Interviewer: What surface does this nanobody cover on its target, subunit D of bacterial 1,2-phenylacetyl-CoA epoxidase? Residues are numbered sequentially along each chain.

Target sequence: MNTVEDVRDALREVLDPEYPISLVDLGLIRGIEVKGSKAEIKLTYTCMGCPAMDMIQDDVRDRILEMDGIDEVDIEVVWETWSRKDITPLGKKRLKEVGVV

Starting binder sequence: EVQLLESGGGEVQPGGSLRLSCAASGFTISNANMSWYRQAPGKQREWVSTISVRGRTYYAESVKGRFTISRDNAKNTLYLQMSSLRAEDTAVYYCATYILSGRGRGDDNRLYWGQGTLVTVKP

Backbone model:
């Protein structure tokens, strides 16, 4: 039986394509629910209309479907405001390493 | 020990093509996102392209349609095929990868860079 934290750990392996930090550390994961073998994920974005959004969702879906005991993934894009304060301390450390901040 | 070694840079005329290579050792490239960055003189480093673990490719808007990222898992090598090169593509090109530990929770997650290869597009 997978927990929310098992799903969150899997999402730490899904990186933003521009910044090599996870979607978790970038603060883009806004909700996780696990209902038996179904994972439900709420995802936000740093920019509207970003052409990579479908590909990022596909990477998330593919990674979560690799989990033992998950056979269905539902991703909801939510319009919650994202800001730099949503980035985790680890994410901020990694952004400095790439020379962005 | 993780190492990334870029090659394939050089001088090229506008509209020309180059293929950059990044030989990786110390890890299997199919287990990590692999990226290209570039830095022009006097400018900040900018992202160019990424190929994800699952093989999806992403491009900065400035290179979309002109550059193609790929990898050869048997050779443990990342590539950047550049075409329709312009003066503004002149830069040192770096490959990079972010190696996870502890399912991405650990302090030991590391960003690795190559030493870079220079691409000069002559006017």
């Amino acid at each position: 039986m997978n927990t929310v934290e098992d799903v969150r750990d899997a999402l730490r392996e899904v990186l933003d394509p521009e910044y090599p930090i996870s979607l978790v550390d970038l603060g883009l994961i806004r909700g996780i629910e696990v209902k038996g073998s179904k994972a439900e994920i709420k995802l936000t974005y740093t920019c509207m209309g970003c052409p990579a959004m479908d590909m990022i969702q596909d990477d998330v879906r593919d990674r979560i479907l690799e989990m033992d005991g998950i056979d269905e993934v539902d991703i909801e894009v939510v319009w919650e405001t994202w800001s730099r304060k949503d980035i985790t301390p680890l994410g901020k450390k990694r952004l400095k390493e790439v020379g962005v901040v | 020990e993780v190492q990334l070694l870029e090659s394939g840079g050089g001088e090229v005329q506008p509209g020309g093509s180059l293929r950059l290579s990044c030989a990786a050792s110390g890890f299997t490239i199919s287990n990590a996102n692999m990226s290209w960055y570039r830095q022009a003189p006097g400018k900040q480093r900018e992202w160019v392209s990424t190929i994800s673990v699952r093989g999806r490719t992403y491009y900065a808007e400035s290179v979309k349609g002109r550059f193609t990222i790929s990898r050869d898992n048997a050779k443990n090598t990342l590539y950047l095929q550049m075409s329709s090169l312009r003066a503004e593509d002149t830069a040192v090109y770096y490959c990079a990868t972010y190696i996870l530990s502890g399912r991405g929770r650990g302090d030991d997650n590391r960003l690795y860079w190559g030493q870079g290869t220079l691409v000069t597009v002559k006017p």

Designer: It covers a target loop running from Val14 to Pro20 and the helices around it. One helix carries the acidic Asp58, Asp59, Asp62 and Glu66, and another presents Arg94 and Val98. Every structure and binding outcome here is computed, not measured.

Interviewer: Binder Asn33 in CDR1 rests against target Leu15, and the backbone of binder Asn109 in CDR3 hydrogen-bonds to target Arg94. What's the binding outcome of N33Y/N109D?

Designer: A predicted improvement, so this variant becomes the parent, the design that further swaps build on. Tyr33 keeps the Leu15 contact and adds a hydrogen bond to its backbone, while Asp109 forms a salt bridge with Arg94. Either swap could account for the gain.

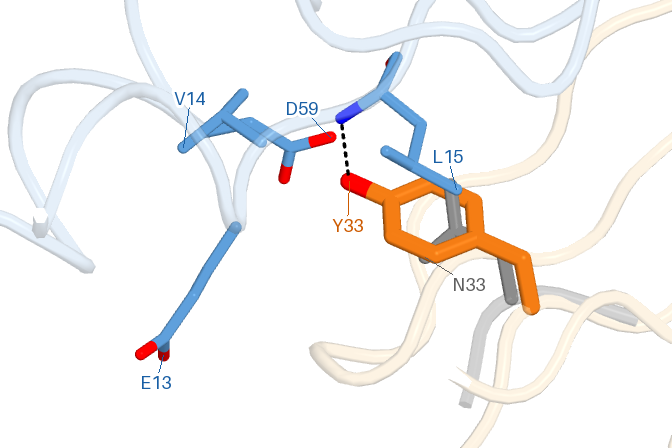
N33Y, with the old side chain gray, the new one orange, and target residues including Leu15 and Asp59 blue. In every panel, a dashed line is a polar contact in that particular model; only those that persist from model to model count as bonds in the text.

Interviewer: Binder Leu100 in CDR3 lies against target Glu13. Does L100F reduce affinity?

Designer: No, predicted affinity stays about level, and the parent stands. Phe100 also reaches target Leu15, but binder Arg105 loses its salt bridge to target Asp9, so the changes may offset each other.

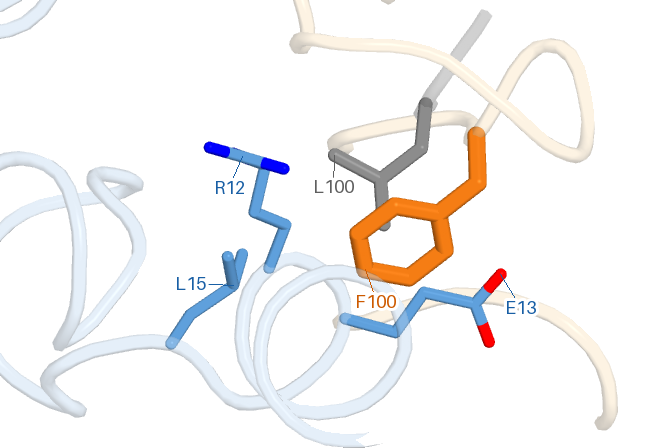
L100F beside target Arg12, Glu13 and Leu15.

Interviewer: Binder Tyr33 hydrogen-bonds to target Leu15, while Asp108 in CDR3 has no lasting contact. If we introduce Y33F/D108E, should we expect improvement?

Designer: No, expect no meaningful change, and the parent stays. Phe33 gives up the hydrogen bond but touches target Leu15, Pro17 and Pro20, which may compensate. Binder Glu108 finds no steady partner either.

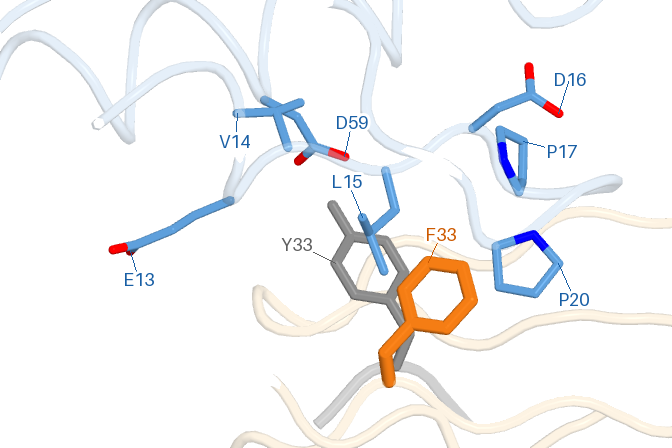
Y33F with target Leu15, Pro17 and Pro20.

Interviewer: Binder Asp107 in CDR3 makes a salt bridge with target Lys93. What is the impact of D107I?

Designer: Computed binding strength is essentially unaffected, so the swap is left behind. Ile107 only grazes target Lys93 and Arg94. The salt bridge seems dispensable, as charge pairs exposed to water often are.

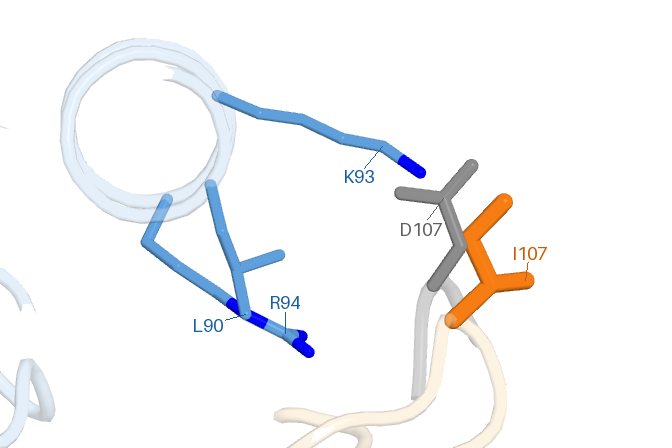
D107I near target Leu90, Lys93 and Arg94.

Interviewer: Binder Ser35 in CDR1 just brushes target Pro17. What does S35D do to binding?

Designer: It impairs predicted binding, and the parent keeps serine. Asp35 makes the same faint contact, so the contacts don't explain the decline. One possibility is the cost of burying a negative charge near an already acidic loop.

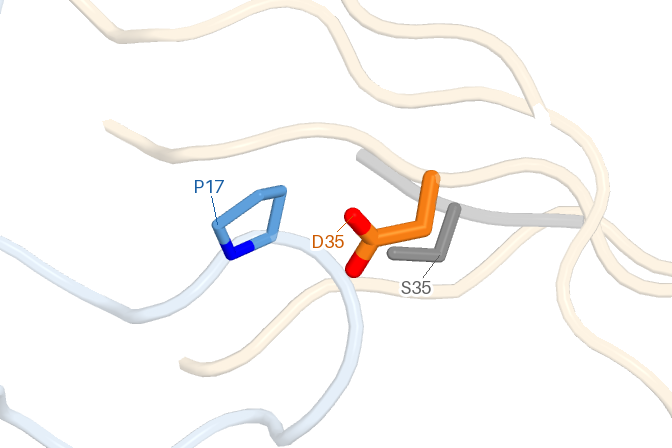
S35D next to target Pro17.

Interviewer: Binder Ser52 in CDR2 lightly touches target Asp59, and binder Tyr33 bonds to the target's Leu15 backbone. How would binding shift with Y33F/S52T?

Designer: It is predicted to hold steady, and neither swap is kept. Phe33 again meets target Leu15, Pro17 and Pro20, while Thr52 only skims Asp59. Position 52 apparently accepts another small hydroxyl side chain.

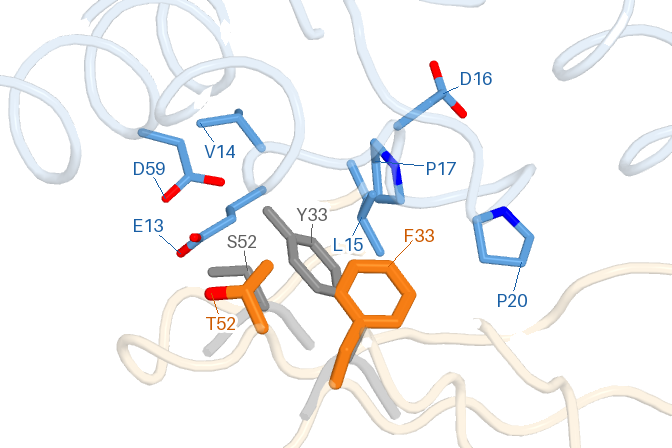
Y33F/S52T with target Leu15, Pro17, Pro20 and Asp59.

Interviewer: Binder Ile29 in CDR1 makes no stable target contact, whereas Tyr33 both touches and hydrogen-bonds to target Leu15. What's the outcome of I29V/Y33L?

Designer: A reduction in predicted binding, so the parent stands. Leu33 touches Leu15 without the hydrogen bond, and Val29 stays out of contact. Phenylalanine also lacks that bond, so losing the aromatic ring is a likelier cause, though an effect of I29V on the shape of CDR1 can't be excluded.

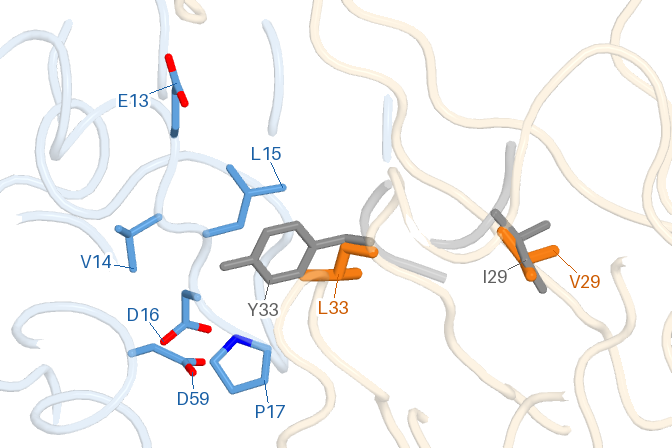
I29V/Y33L with target Glu13 through Pro17 and Asp59.

Interviewer: Binder Arg56 in CDR2 forms salt bridges with target Asp58, Asp59 and Asp62, and binder Tyr33 holds target Leu15. Does Y33W/R56H reduce affinity?

Designer: No, modelled affinity is much the same, and the parent is retained. Trp33 lies against target Val14 and Leu15 and hydrogen-bonds to the Glu13 backbone. His56 contacts target Met55, Asp58 and Asp59 and hydrogen-bonds to Asp62. These contacts may make up for the lost salt bridges.

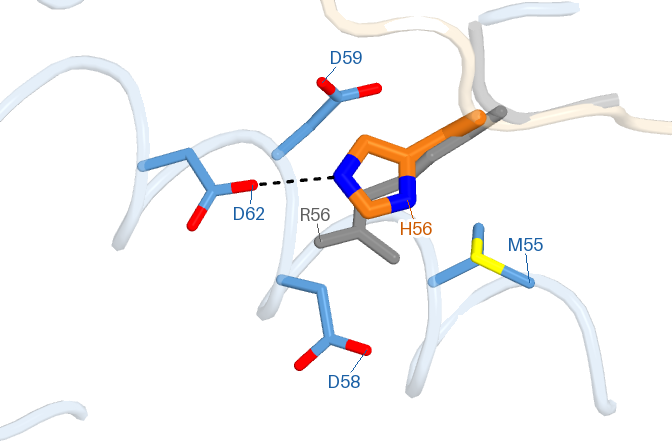
R56H with target Met55, Asp58, Asp59 and Asp62.

Interviewer: Binder Arg54 in CDR2 lies along target Asp62 and Glu66, forming a salt bridge with the latter, while binder Arg56 pairs with the aspartates. Should we expect R54T/R56H to improve the binder?

Designer: No, expect about the same binding, so the parent keeps both arginines. Thr54 and His56 each hydrogen-bond to target Asp59, with the threonine also touching Asp62 and the histidine Met55 and Asp58. Acidic as it is, this helix seems content with neutral polar partners.

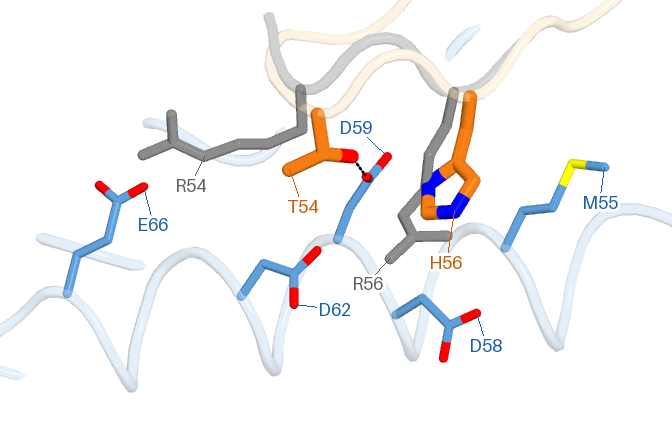
R54T/R56H with target Met55, Asp58, Asp59, Asp62 and Glu66.

Interviewer: Binder Thr50 in CDR2 presses against target Pro17 and hydrogen-bonds to its backbone. What is the impact of T50L?

Designer: Predicted binding strength falls sharply, and threonine stays. The binder can no longer be placed reliably on the target, so there are no new contacts to describe. Leucine is larger and has no hydroxyl, so it may both crowd the loop and forfeit the hydrogen bond.

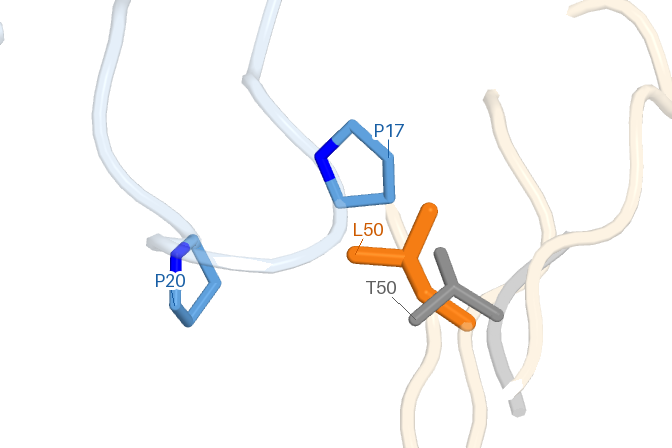
T50L with target Pro17 and Pro20.

Interviewer: Binder Tyr33 lies on target Leu15 and bonds to its backbone. What does Y33F alone do to binding?

Designer: It leaves predicted binding about unchanged, and tyrosine stays. Phe33 sits against target Leu15, Pro17 and Pro20, and binder Tyr37 picks up target Val100. With the swap isolated, the ring appears sufficient without the hydrogen bond.

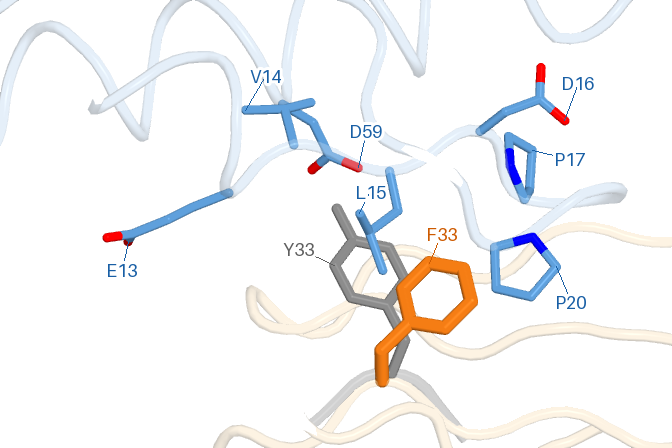
Y33F alongside target Leu15, Pro17 and Pro20.

Interviewer: Binder Arg54 touches target Asp62 and pairs with Glu66. How would binding shift with R54F?

Designer: It is predicted to strengthen, and this variant becomes the parent. Phe54 gives up the salt bridge but spreads across target Asp59, Asp62, Arg63 and Glu66. Charged side chains have hydrocarbon stems, and a flat ring may gain more by covering them than arginine does from its charge, especially with the positive Arg63 nearby.

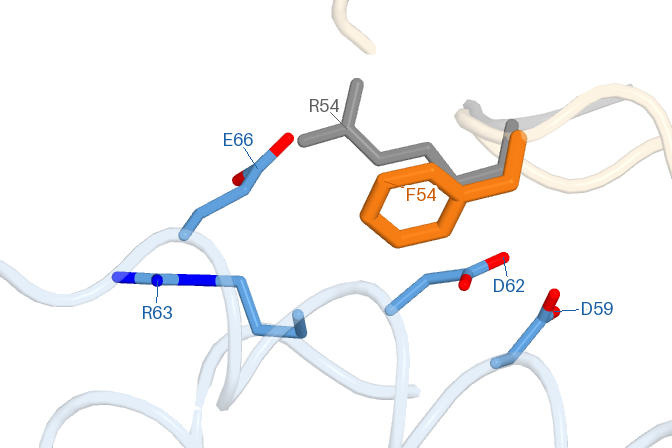
R54F with target Asp59, Asp62, Arg63 and Glu66.

Interviewer: Binder Thr50 still touches target Pro17 and bonds to its backbone. What's the binding outcome of T50W?

Designer: A large predicted reduction, so the parent is unchanged. Trp50 contacts target Leu15 and Pro17 but lacks the hydrogen bond, and binder Tyr37 loses its own bond to the target's Glu18 backbone. As with leucine, extra bulk and a missing hydroxyl probably keep the loop from seating properly.

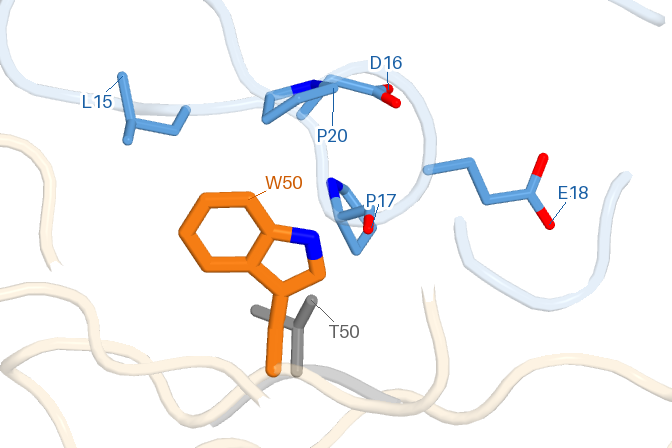
T50W with target Leu15, Asp16, Pro17, Glu18 and Pro20.

Interviewer: Binder Val53 in CDR2 has no persistent contact with the target. Does V53R reduce affinity?

Designer: No, computed affinity is left about as it is, and the swap isn't kept. Arg53 forms salt bridges with target Glu13 and Glu66 but also comes close to target Arg63. That repulsion, along with the cost of shedding water, may cancel the attraction.

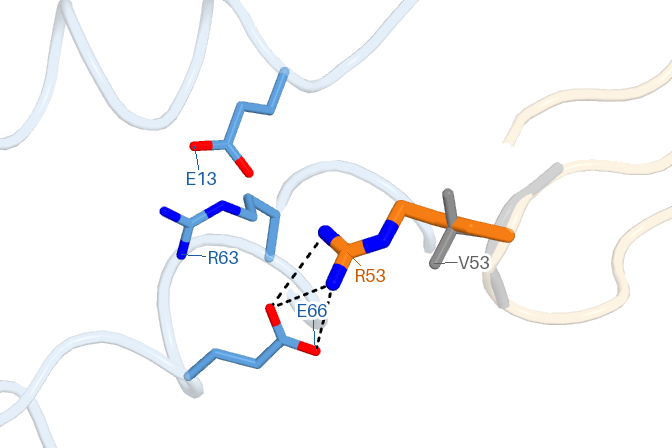
V53R near target Glu13, Arg63 and Glu66.

Interviewer: Binder Arg103 in CDR3 leans on target Asp9 and forms a salt bridge with it. If we introduce R103S, should we expect improvement?

Designer: No, expect no real change, and the parent keeps arginine. Ser103 still touches Asp9, without the charge pairing. This looks like another salt bridge that contributes little.

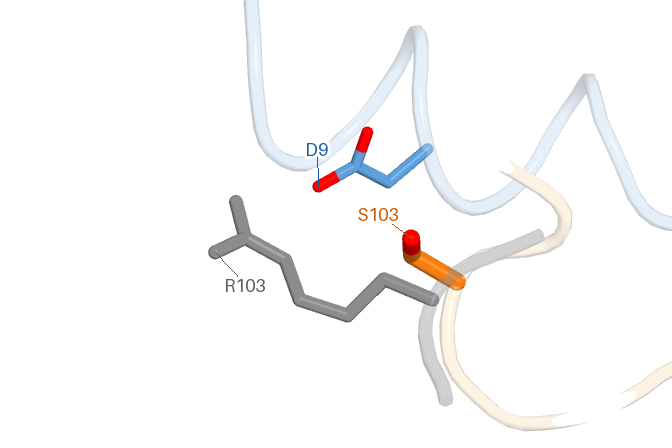
R103S beside target Asp9.

Interviewer: Binder Phe54 covers target Asp59, Asp62, Arg63 and Glu66, while Ser101 in CDR3 has no regular partner on the target. What is the impact of F54R/S101G?

Designer: Modelled binding strength drops steeply, and both swaps are discarded. Arg54 regains the Glu66 salt bridge but otherwise rests only on Asp62. Gly101 makes no lasting contact, and binder Arg105 loses its bridge to target Asp9. Giving up the ring probably explains some of the decline, and glycine may add to it by loosening CDR3.

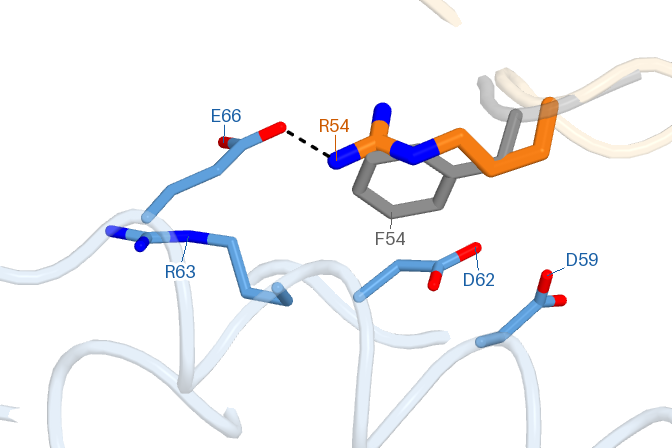
F54R with target Asp59, Asp62, Arg63 and Glu66.

Interviewer: In this parent, binder Ser52 hydrogen-bonds to target Asp59. What does S52R do to binding?

Designer: It severely impairs predicted binding, so serine stays. Arg52 does form a salt bridge with Asp59, but binder Phe54 loses touch with target Asp59 and Arg63, and binder Tyr58 loses its bond to the target's Met55 backbone. The site seems to have room for serine or threonine, while a long side chain unsettles its neighbors.

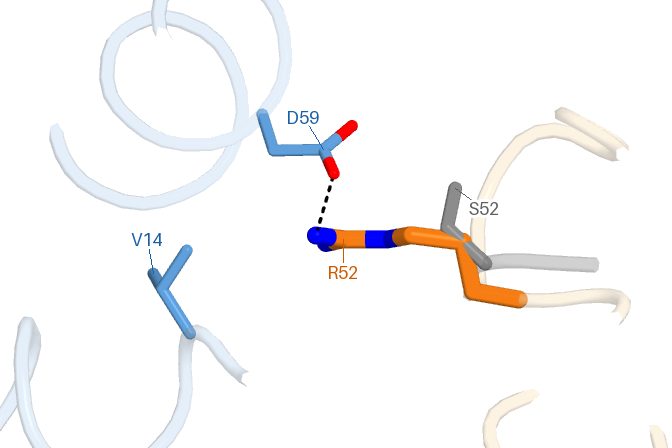
S52R with target Val14 and Asp59.

Interviewer: Binder Ser35 makes a glancing contact with target Pro17. How would binding shift with S35Y?

Designer: It is predicted to strengthen, making this the new parent. Tyr35 lies against target Pro17, Tyr19 and Pro20 and hydrogen-bonds to the backbones of Asp16 and Tyr19. The ring probably fills space that serine and aspartate leave open, carrying an uncharged hydroxyl far enough to reach the loop's backbone.

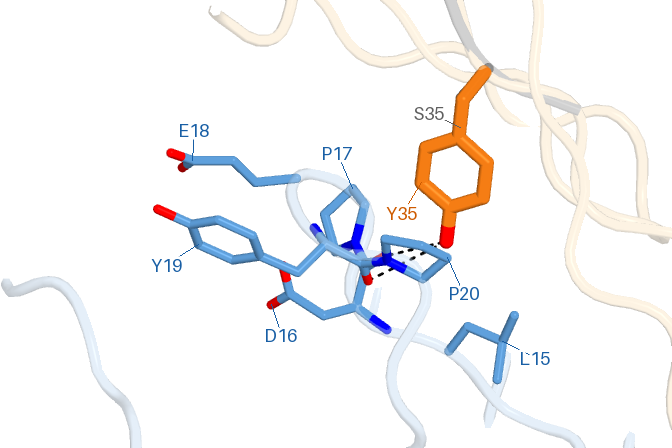
S35Y with the target loop from Leu15 to Pro20.

Interviewer: Which design comes out best overall?

Designer: The one carrying N33Y/S35Y/R54F/N109D, which is predicted to bind far better than the starting nanobody and has a confidently modelled interface. In it, binder Tyr33 also hydrogen-bonds to target Asp59, and binder Asp109 meets target Arg94 through a backbone hydrogen bond rather than the earlier salt bridge.

Final binder sequence: EVQLLESGGGEVQPGGSLRLSCAASGFTISNAYMYWYRQAPGKQREWVSTISVFGRTYYAESVKGRFTISRDNAKNTLYLQMSSLRAEDTAVYYCATYILSGRGRGDDDRLYWGQGTLVTVKP

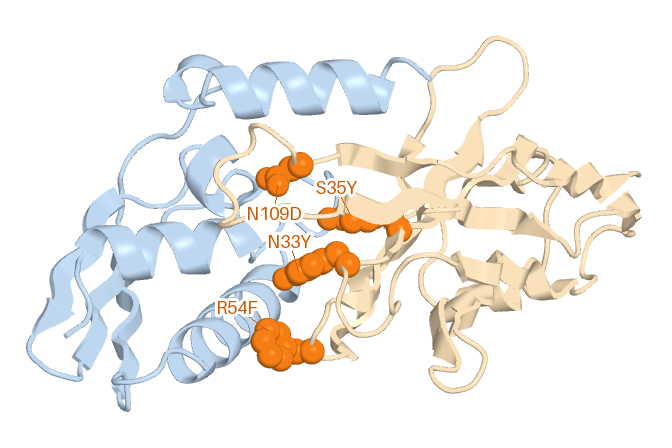
The final complex, with the target pale blue, the binder pale orange, and the side chains that differ from the start as orange spheres.

Interviewer: So what does this target want from a binder?

Designer: The predictions favor aromatic rings and backbone hydrogen bonds around the target loop centered on Pro17. On the binder, that means an aromatic at 33, tyrosine at 35 and the small threonine at 50, supported by framework Tyr37 and Trp47. Along the acidic helix, they favor binder Phe54 and a small hydroxyl side chain at 52, next to Tyr58 and an arginine or histidine at 56. Binder Tyr98, Leu111 and Trp113 cover the target's Arg94 to Val98 stretch, though no variant tests them.

The predictions argue against bulk at 50 or 52, a negative charge at 35 and, less certainly, leucine at 33. Adding or removing salt bridges often changes little, so even on this charged surface, close fit appears to count for more than matching charges.